Client: The target is the polymerase beta nucleotidyltransferase domain-containing protein from Bacteroidota, and the binder is a nanobody. Both chains are numbered sequentially from their first residue.
Target sequence: MKELRLDIKPRAHITRYVFGSAVYSDTPSDIDVAIIYDRQYVSVEDAIAYRRALVNEMRVLNSMMIDAILLSMEEEMEMAFLENAKYLAF
Starting nanobody sequence: EVQLVESGGGLVQAGGSLRLSCAASGSTFGFFQSRWYRQAPGKQRELVASITSGGRTYYVDSVKGRFTISRDNAENTLYLQMNSLKPEDTAVYYCWDAYSDETAREYWGQGTQVTVSS

Modelled complex:
């Protein structure tokens, strides 16, 4: 796994995960990120802003393309996203 | 200002196919993270499919293998190809885009009706 710089500002009620080739490859072409927010505490607008800031910061820190998906907790359960992927929380 | 307009809905027999389109206008923005949602009568709106700016696609289990989300950035258009349609797919389908401009706004289309008869 490539050494990634994951010093990204956390937010209450938002969890973030790296998944895809960045987890198991030494030569990933991009960094895949999942961002899961609790709609009870975080508005969709705030979650979108957080995603934008995260993508911009990670791109600069790692000099790599960032491909991020934003999901509410309910949407993540409907897609079974984390159940079907190897991931690392950060 | 970004505006999203769906088209391609209609009445189709079970087992048939439809292709929905969502045209974005009002800006040179590409789609950032795009989704199709649907809402059947008397039910809550549900996520159907998502495509990221990097082109990765995700689907709910009930449509996997039957529906395909895609995007044409040159045409500024989002698509949903729906195959092997079932009466349970009857709903109003909405496109959605979470383009992150300075205001971090989400955008919704007005919806297009899909009706699948048995």

Client: What does the site look like, and how are changes judged?

Consultant: Everything here, structures and verdicts alike, is computed rather than measured. The modelled site mixes two characters. Target residues Ile48, Ile69, Leu70, Met79 and Phe81 offer greasy surface, while Asp32, Asp67 and Glu75 bring negative charge and Arg51 and Arg52 positive charge. On the binder, CDR1 places Phe32 on Arg51, Gln33 on Ile69 and Leu70, and Arg35 in a salt bridge with Glu75. CDR2 sets Arg56 against Asp32 and Asp67, and Tyr58 against Ile69, Met79 and Phe81. CDR3 lies along Ile48, Ala49 and Arg52. Each variant is compared with the template, the best design so far.

Client: Start with CDR3. What is Ala98Tyr likely to do to binding?

Consultant: Likely diminish it, with a large predicted loss, so the template stays. Ala98 is a small residue resting on the target's Ile48. The model gives no trustworthy placement for Tyr98, so its contacts are unknown. My inference is that the bulky ring has too little room there.

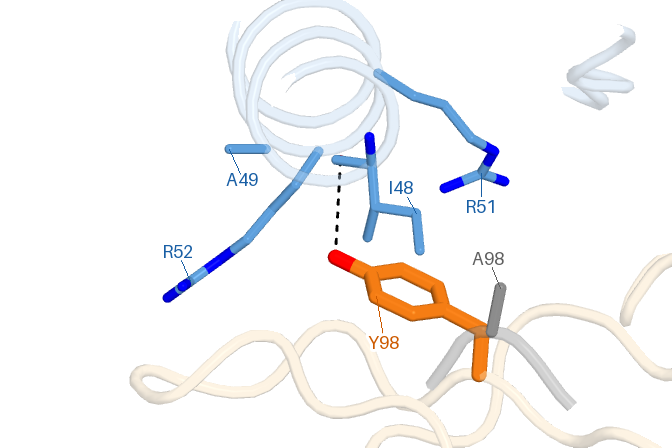
Close-up of Ala98Tyr, with the old side chain gray, the new one orange and target residues Ile48, Ala49, Arg51 and Arg52 blue. Each close-up shows one of several predicted models, with close polar atoms joined by dashes; some don't hold up in repeat predictions, and the text doesn't count them.

Client: Statement: the variant with Ser50Lys, Tyr58Phe and Ser100Arg would impair recognition of the target. True?

Consultant: True; recognition is predicted to be far poorer, and the template is kept. In CDR2, Ser50 lightly touches Ile69 and Met79, and Tyr58 covers Ile69, Met79 and Phe81. In CDR3, Ser100 brushes Arg52. The variant's pose is unreliable, so the blame can't be divided. Two added positive charges, one beside greasy residues and one beside an arginine, plausibly hurt.

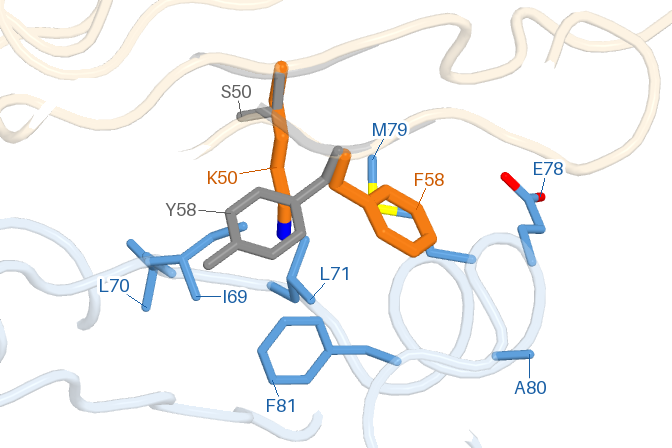
Close-up of Ser50Lys and Tyr58Phe, laid onto the earlier design's pose, near target residues Ile69, Met79 and Phe81.

Client: Weaker or stronger: the binder with Tyr59Glu, Ala98Ser and Ser100Arg?

Consultant: Weaker, by a plain predicted margin; the template stands. Tyr59, in CDR2, has only slight contact with Met79, Ala98 sits on Ile48, and Ser100 is near Arg52. The new contacts can't be read with confidence. Arg100 would again face a like charge, which may contribute, but nothing separates the three substitutions.

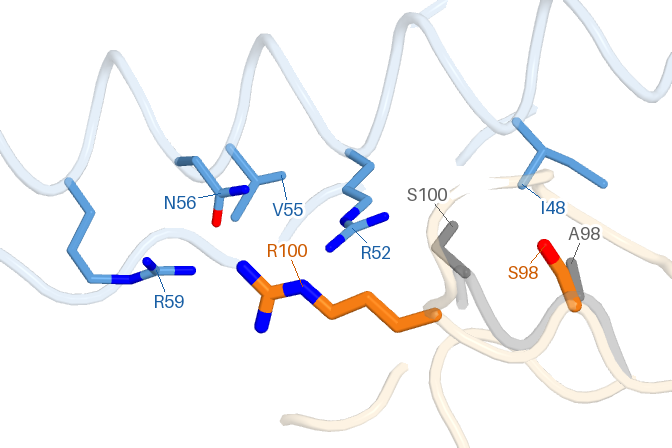
Close-up of Ala98Ser and Ser100Arg, laid onto the earlier design's pose, near target residues Ile48 and Arg52.

Client: Does the Ser50Arg variant represent an improvement in binding to the target?

Consultant: No, a regression, and a large one by prediction, so it isn't carried forward. Here position 50 is tested alone. The small serine skims Ile69 and Met79; where Arg50 would settle is unclear from the model. A long, charged side chain probably suits this greasy patch poorly.

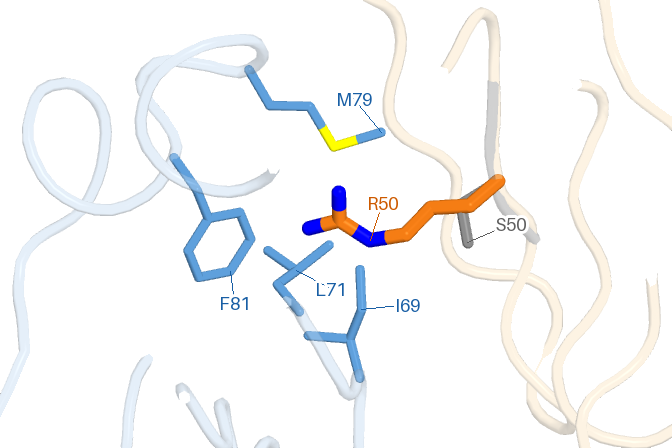
Close-up of Ser50Arg, laid onto the earlier design's pose, near target residues Ile69, Leu71, Met79 and Phe81.

Client: What is Arg105Tyr, in CDR3, likely to do to binding?

Consultant: Likely diminish it; the predicted loss is plain, and the template remains. Arg105 makes only passing contact with Ile48, and Tyr105 has no dependable modelled position. The contacts don't explain this result.

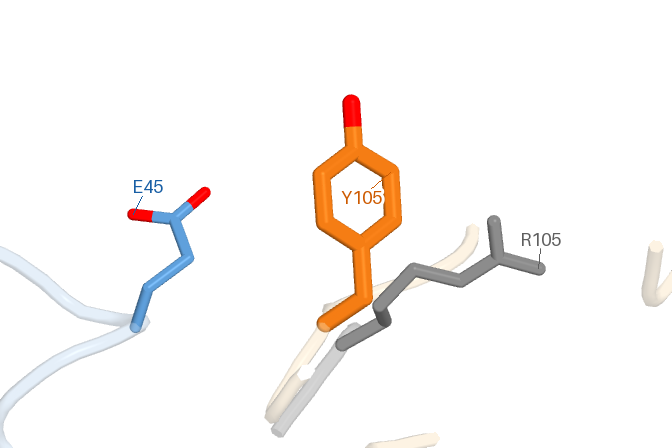
Close-up of Arg105Tyr, with target residue Glu45 drawn.

Client: Statement: Gln33Tyr would impair recognition of the target. True?

Consultant: True, recognition would be much impaired, according to the prediction, and the template is retained. In CDR1, Gln33 lies on Ile69 and Leu70, and its side chain hydrogen-bonds to the backbone of Leu70. No firm pose emerges for Tyr33. The larger aromatic ring may not fit in glutamine's place.

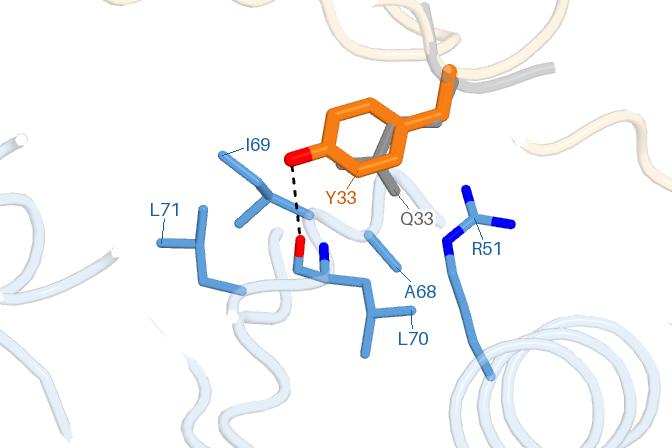
Close-up of Gln33Tyr near target residues Arg51, Ala68, Ile69, Leu70 and Leu71.

Client: Weaker or stronger: the binder with Ser53Asp?

Consultant: Stronger, with a large predicted gain, so Ser53Asp joins the template. Ser53, in CDR2, makes slight contact with Arg51 and Asp67. Asp53 ends up near Asp67, a like charge, and the backbone hydrogen bond from the neighbouring Gly54 to Asp67 is no longer seen. Those contacts don't account for the gain. Nearby Arg51 could favor a negative side chain, but that is only an inference.

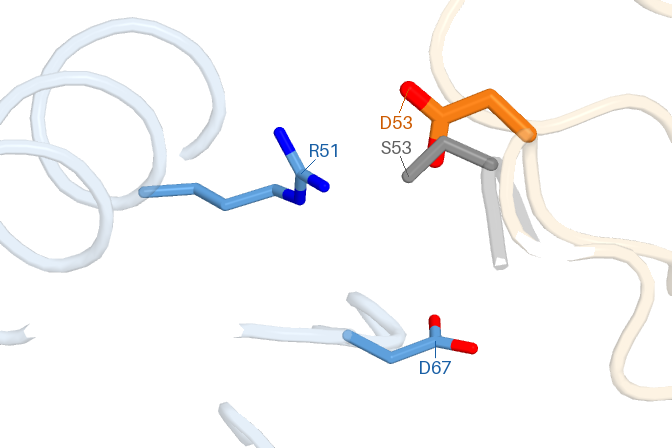
Close-up of Ser53Asp near target residues Arg51 and Asp67.

Client: Does the variant with Arg56Asp, Asp101His and Glu106Asn represent an improvement in binding to the target?

Consultant: No, a regression, predicted to be large; the template with Asp53 stays. In CDR2, Arg56 lies against Asp32 and Asp67 and forms a salt bridge with Asp32. In CDR3, Asp101 hydrogen-bonds through its backbone to Arg52, and Glu106 rests on Val44, close to the like charge of Glu45. The variant's own contacts can't be trusted. Swapping Arg56 for an acid would put like charges together, a likely but unisolated cause.

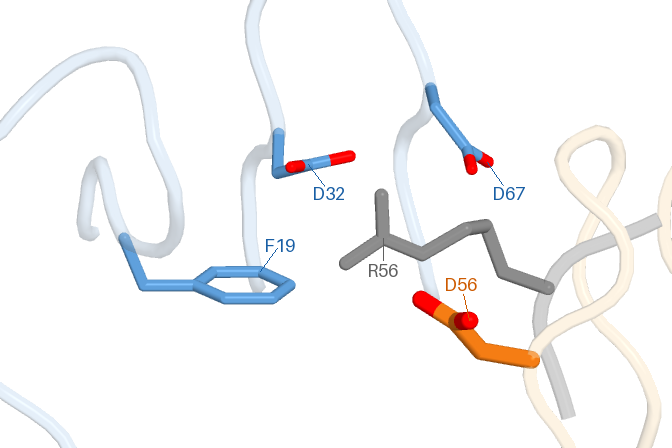
Close-up of Arg56Asp near target residues Phe19, Asp32 and Asp67.

Client: What is Gln33His likely to do to binding?

Consultant: Likely nothing: the prediction is about level, so the template is unchanged. His33 keeps Ile69 and reaches Arg51, but glutamine's hydrogen bond to the Leu70 backbone is gone. Elsewhere, Asp53 gains salt bridges with the target's Arg51 and Arg59, while Phe32 loses Ile48, Arg51 and Leu70. These gains and losses may roughly cancel.

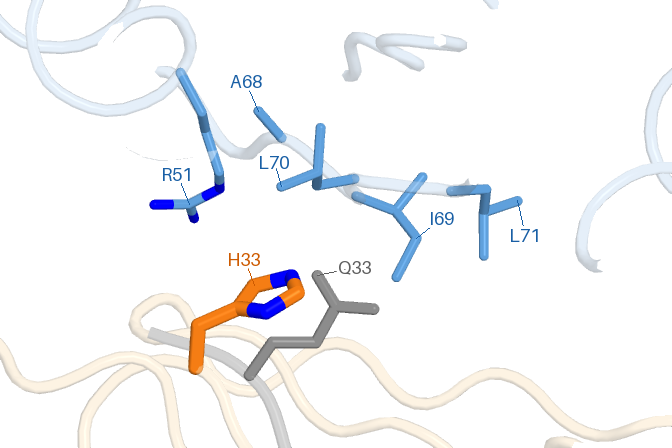
Close-up of Gln33His near target residues Arg51, Ala68, Ile69, Leu70 and Leu71.

Client: Statement: the variant with Phe32Ile, Gly54Ser and Tyr58Leu would impair recognition of the target. True?

Consultant: True, recognition would be plainly impaired in the prediction, and the template holds. Ile32, in CDR1, keeps Ile48 and Arg51 but loses Leu70. In CDR2, Ser54 gains a hydrogen bond to Asp67, while Leu58 keeps Ile69, Met79 and Phe81 but loses Phe19. Losing two aromatic side chains from greasy surface may outweigh the new bond, though the three aren't tested apart.

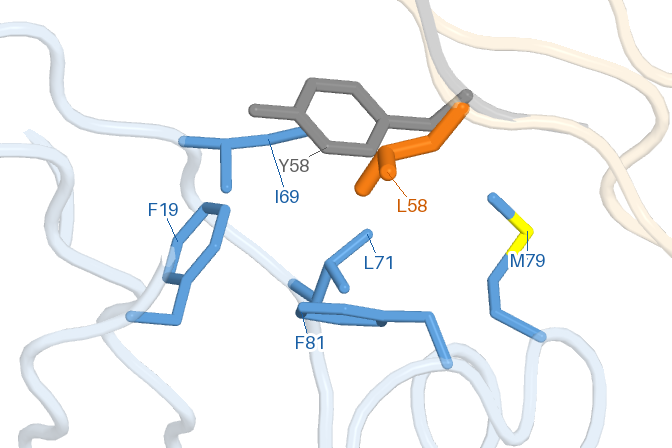
Close-up of Tyr58Leu near target residues Phe19, Ile69, Leu71, Met79 and Phe81.

Client: Weaker or stronger: the binder with Tyr58Lys?

Consultant: Weaker, and by a large predicted margin; the template is kept. This substitution stands alone. Tyr58 touches Phe19, Ile69, Met79 and Phe81, whereas Lys58 retains only Met79 and Phe81. A charged chain is probably a poor substitute for an aromatic ring in such greasy surroundings.

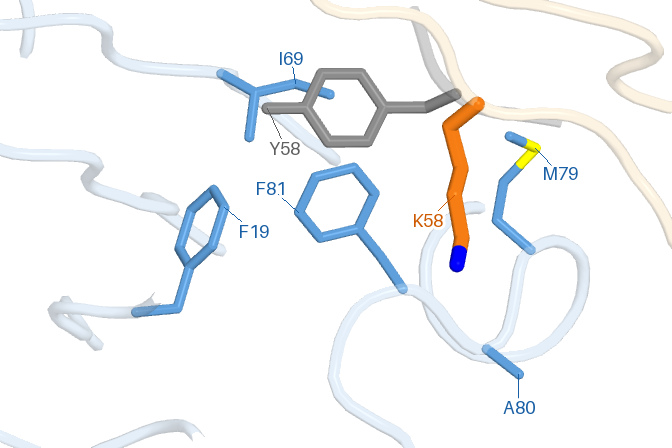
Close-up of Tyr58Lys near target residues Phe19, Ile69, Met79, Ala80 and Phe81.

Client: Does the variant with Arg35Trp, Tyr59Glu and Ser100Asp represent an improvement in binding to the target?

Consultant: No, a regression, again large by prediction, so none of the three is adopted. Arg35, in CDR1, hydrogen-bonds to the Leu70 backbone and forms a salt bridge with Glu75; Trp35 has neither and only grazes that area. Glu59 has the same faint contact with Met79 as Tyr59. In CDR3, Asp100 gains a salt bridge with Arg52 but loses the backbone hydrogen bond to it. Losing Arg35's charge pairing is a plausible cause, not a proven one.

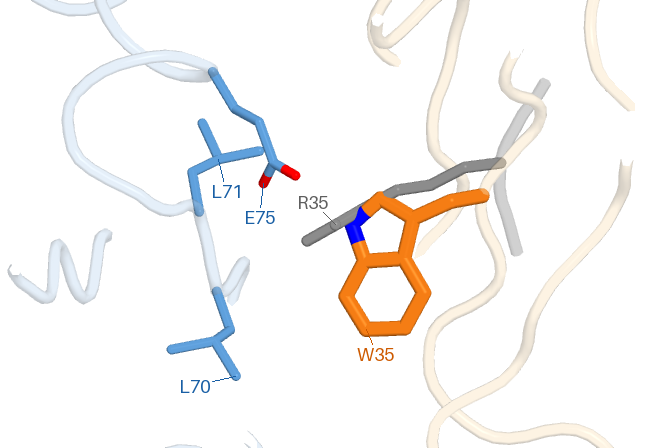
Close-up of Arg35Trp near target residues Leu70, Leu71 and Glu75.

Client: What is the variant with Phe32Tyr, Tyr58Val and Ala104Leu likely to do to binding?

Consultant: Likely diminish it, with a large predicted drop; the template stays. Tyr32 keeps Arg51 but loses Ile48 and Leu70. Val58 loses Phe19 while holding Ile69, Met79 and Phe81. In CDR3, Ala104 rests on Ile48, and Leu104 spreads to Ala49 and Arg52 as well. That wider contact evidently doesn't compensate, perhaps because greasy cover is lost at 32 and 58, but the shares are unknown.

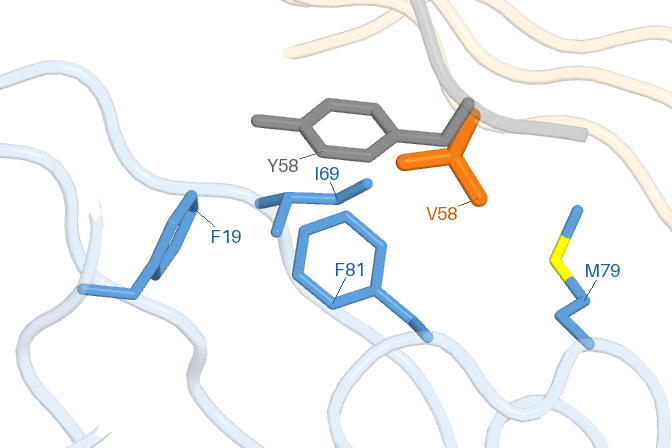
Close-up of Tyr58Val near target residues Phe19, Ile69, Met79 and Phe81.

Client: Statement: Ser100Asp, on its own, would impair recognition of the target. True?

Consultant: Not true; recognition is predicted to improve plainly, and Ser100Asp enters the template beside Ser53Asp. Ser100 already lies on Arg52 and hydrogen-bonds to it through its backbone. Asp100 keeps both contacts and adds a salt bridge with Arg51. A negative charge beside two arginines is a reasonable explanation.

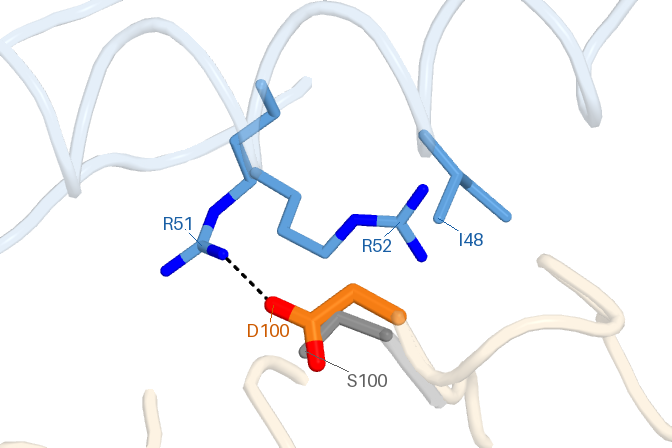
Close-up of Ser100Asp near target residues Ile48, Arg51 and Arg52.

Client: Weaker or stronger: the binder with Phe29Gly?

Consultant: Weaker, by a plain predicted margin, so the template is unchanged. Phe29, in CDR1, has no lasting contact with the target, and neither does Gly29. The effect appears indirect: Phe32 loses Ile48 and Leu70, and Asp100 loses its salt bridge with Arg51. Removing a large side chain may disturb how the loops are held.

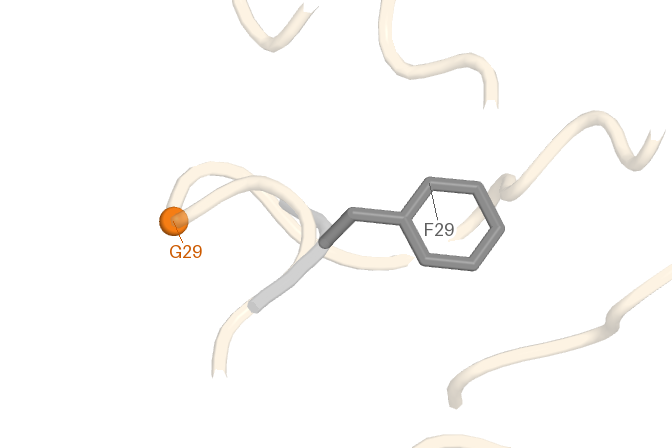
Close-up of Phe29Gly, with the old binder laid onto the new pose and no target residue close enough to be drawn.

Client: Does the variant with Phe29Gly, Phe31Pro and Ala98Gly represent an improvement in binding to the target?

Consultant: Yes, an improvement, plain in size by prediction, and all three enter the template. Positions 29 and 31, in CDR1, lack steady target contact before and after. Ala98 only skims Ile48, and Gly98 gives that up. Gln33 gains Leu70, while Arg56 loses some contact with Asp32 and Asp67. The contacts don't clearly explain the gain. Phe29Gly alone is predicted to hurt, so the benefit depends on its company, but Phe31Pro and Ala98Gly aren't separated.

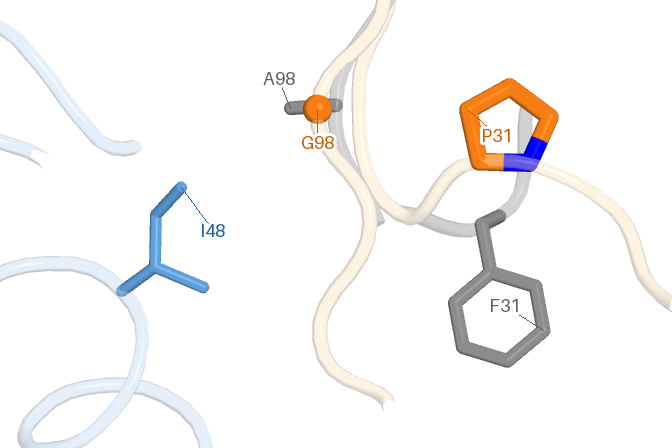
Close-up of Phe31Pro and Ala98Gly near target residue Ile48.

Client: Which design is best overall, then?

Consultant: This last one, carrying Phe29Gly, Phe31Pro, Ser53Asp, Ala98Gly and Ser100Asp. It is predicted to bind far better than the starting nanobody, through a confidently modelled interface.
Final nanobody sequence: EVQLVESGGGLVQAGGSLRLSCAASGSTGGPFQSRWYRQAPGKQRELVASITDGGRTYYVDSVKGRFTISRDNAENTLYLQMNSLKPEDTAVYYCWDGYDDETAREYWGQGTQVTVSS

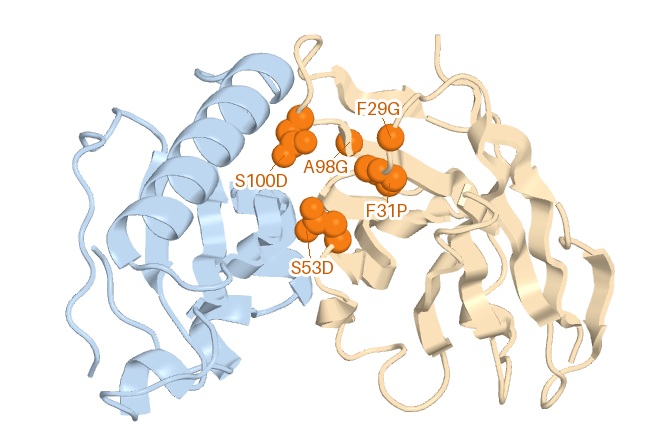
The whole final complex, target pale blue and binder pale orange, with the side chains that differ from the start as orange spheres.

Client: What does this target want from a binder?

Consultant: The predictions favor matching its greasy and charged patches separately. Position 58 wants an aromatic side chain, here tyrosine, over Phe19, Ile69, Met79 and Phe81. Lysine there is costly by itself; phenylalanine, leucine and valine appear only in losing combinations, so their own effects are open. Phe32 covers Ile48, Arg51 and Leu70, and its replacements carry the same doubt.

For charge, keep arginine at 35 for Glu75 and at 56 for Asp30 and Asp32, though neither is tested alone. Aspartate is favored at 100, beside Arg51 and Arg52, and at 53, where the reason is less clear. Avoid arginine at 100, which features only in losing combinations.

Keep position 50 small, since arginine there is predicted to hurt badly. Avoid tyrosine at 98; glycine is accepted there within the final combination. At 33, glutamine and histidine look equivalent, while tyrosine doesn't suit. Keep Arg105 rather than tyrosine. Finally, treat Phe29Gly as useful only in company, because residues that never touch the target can still matter.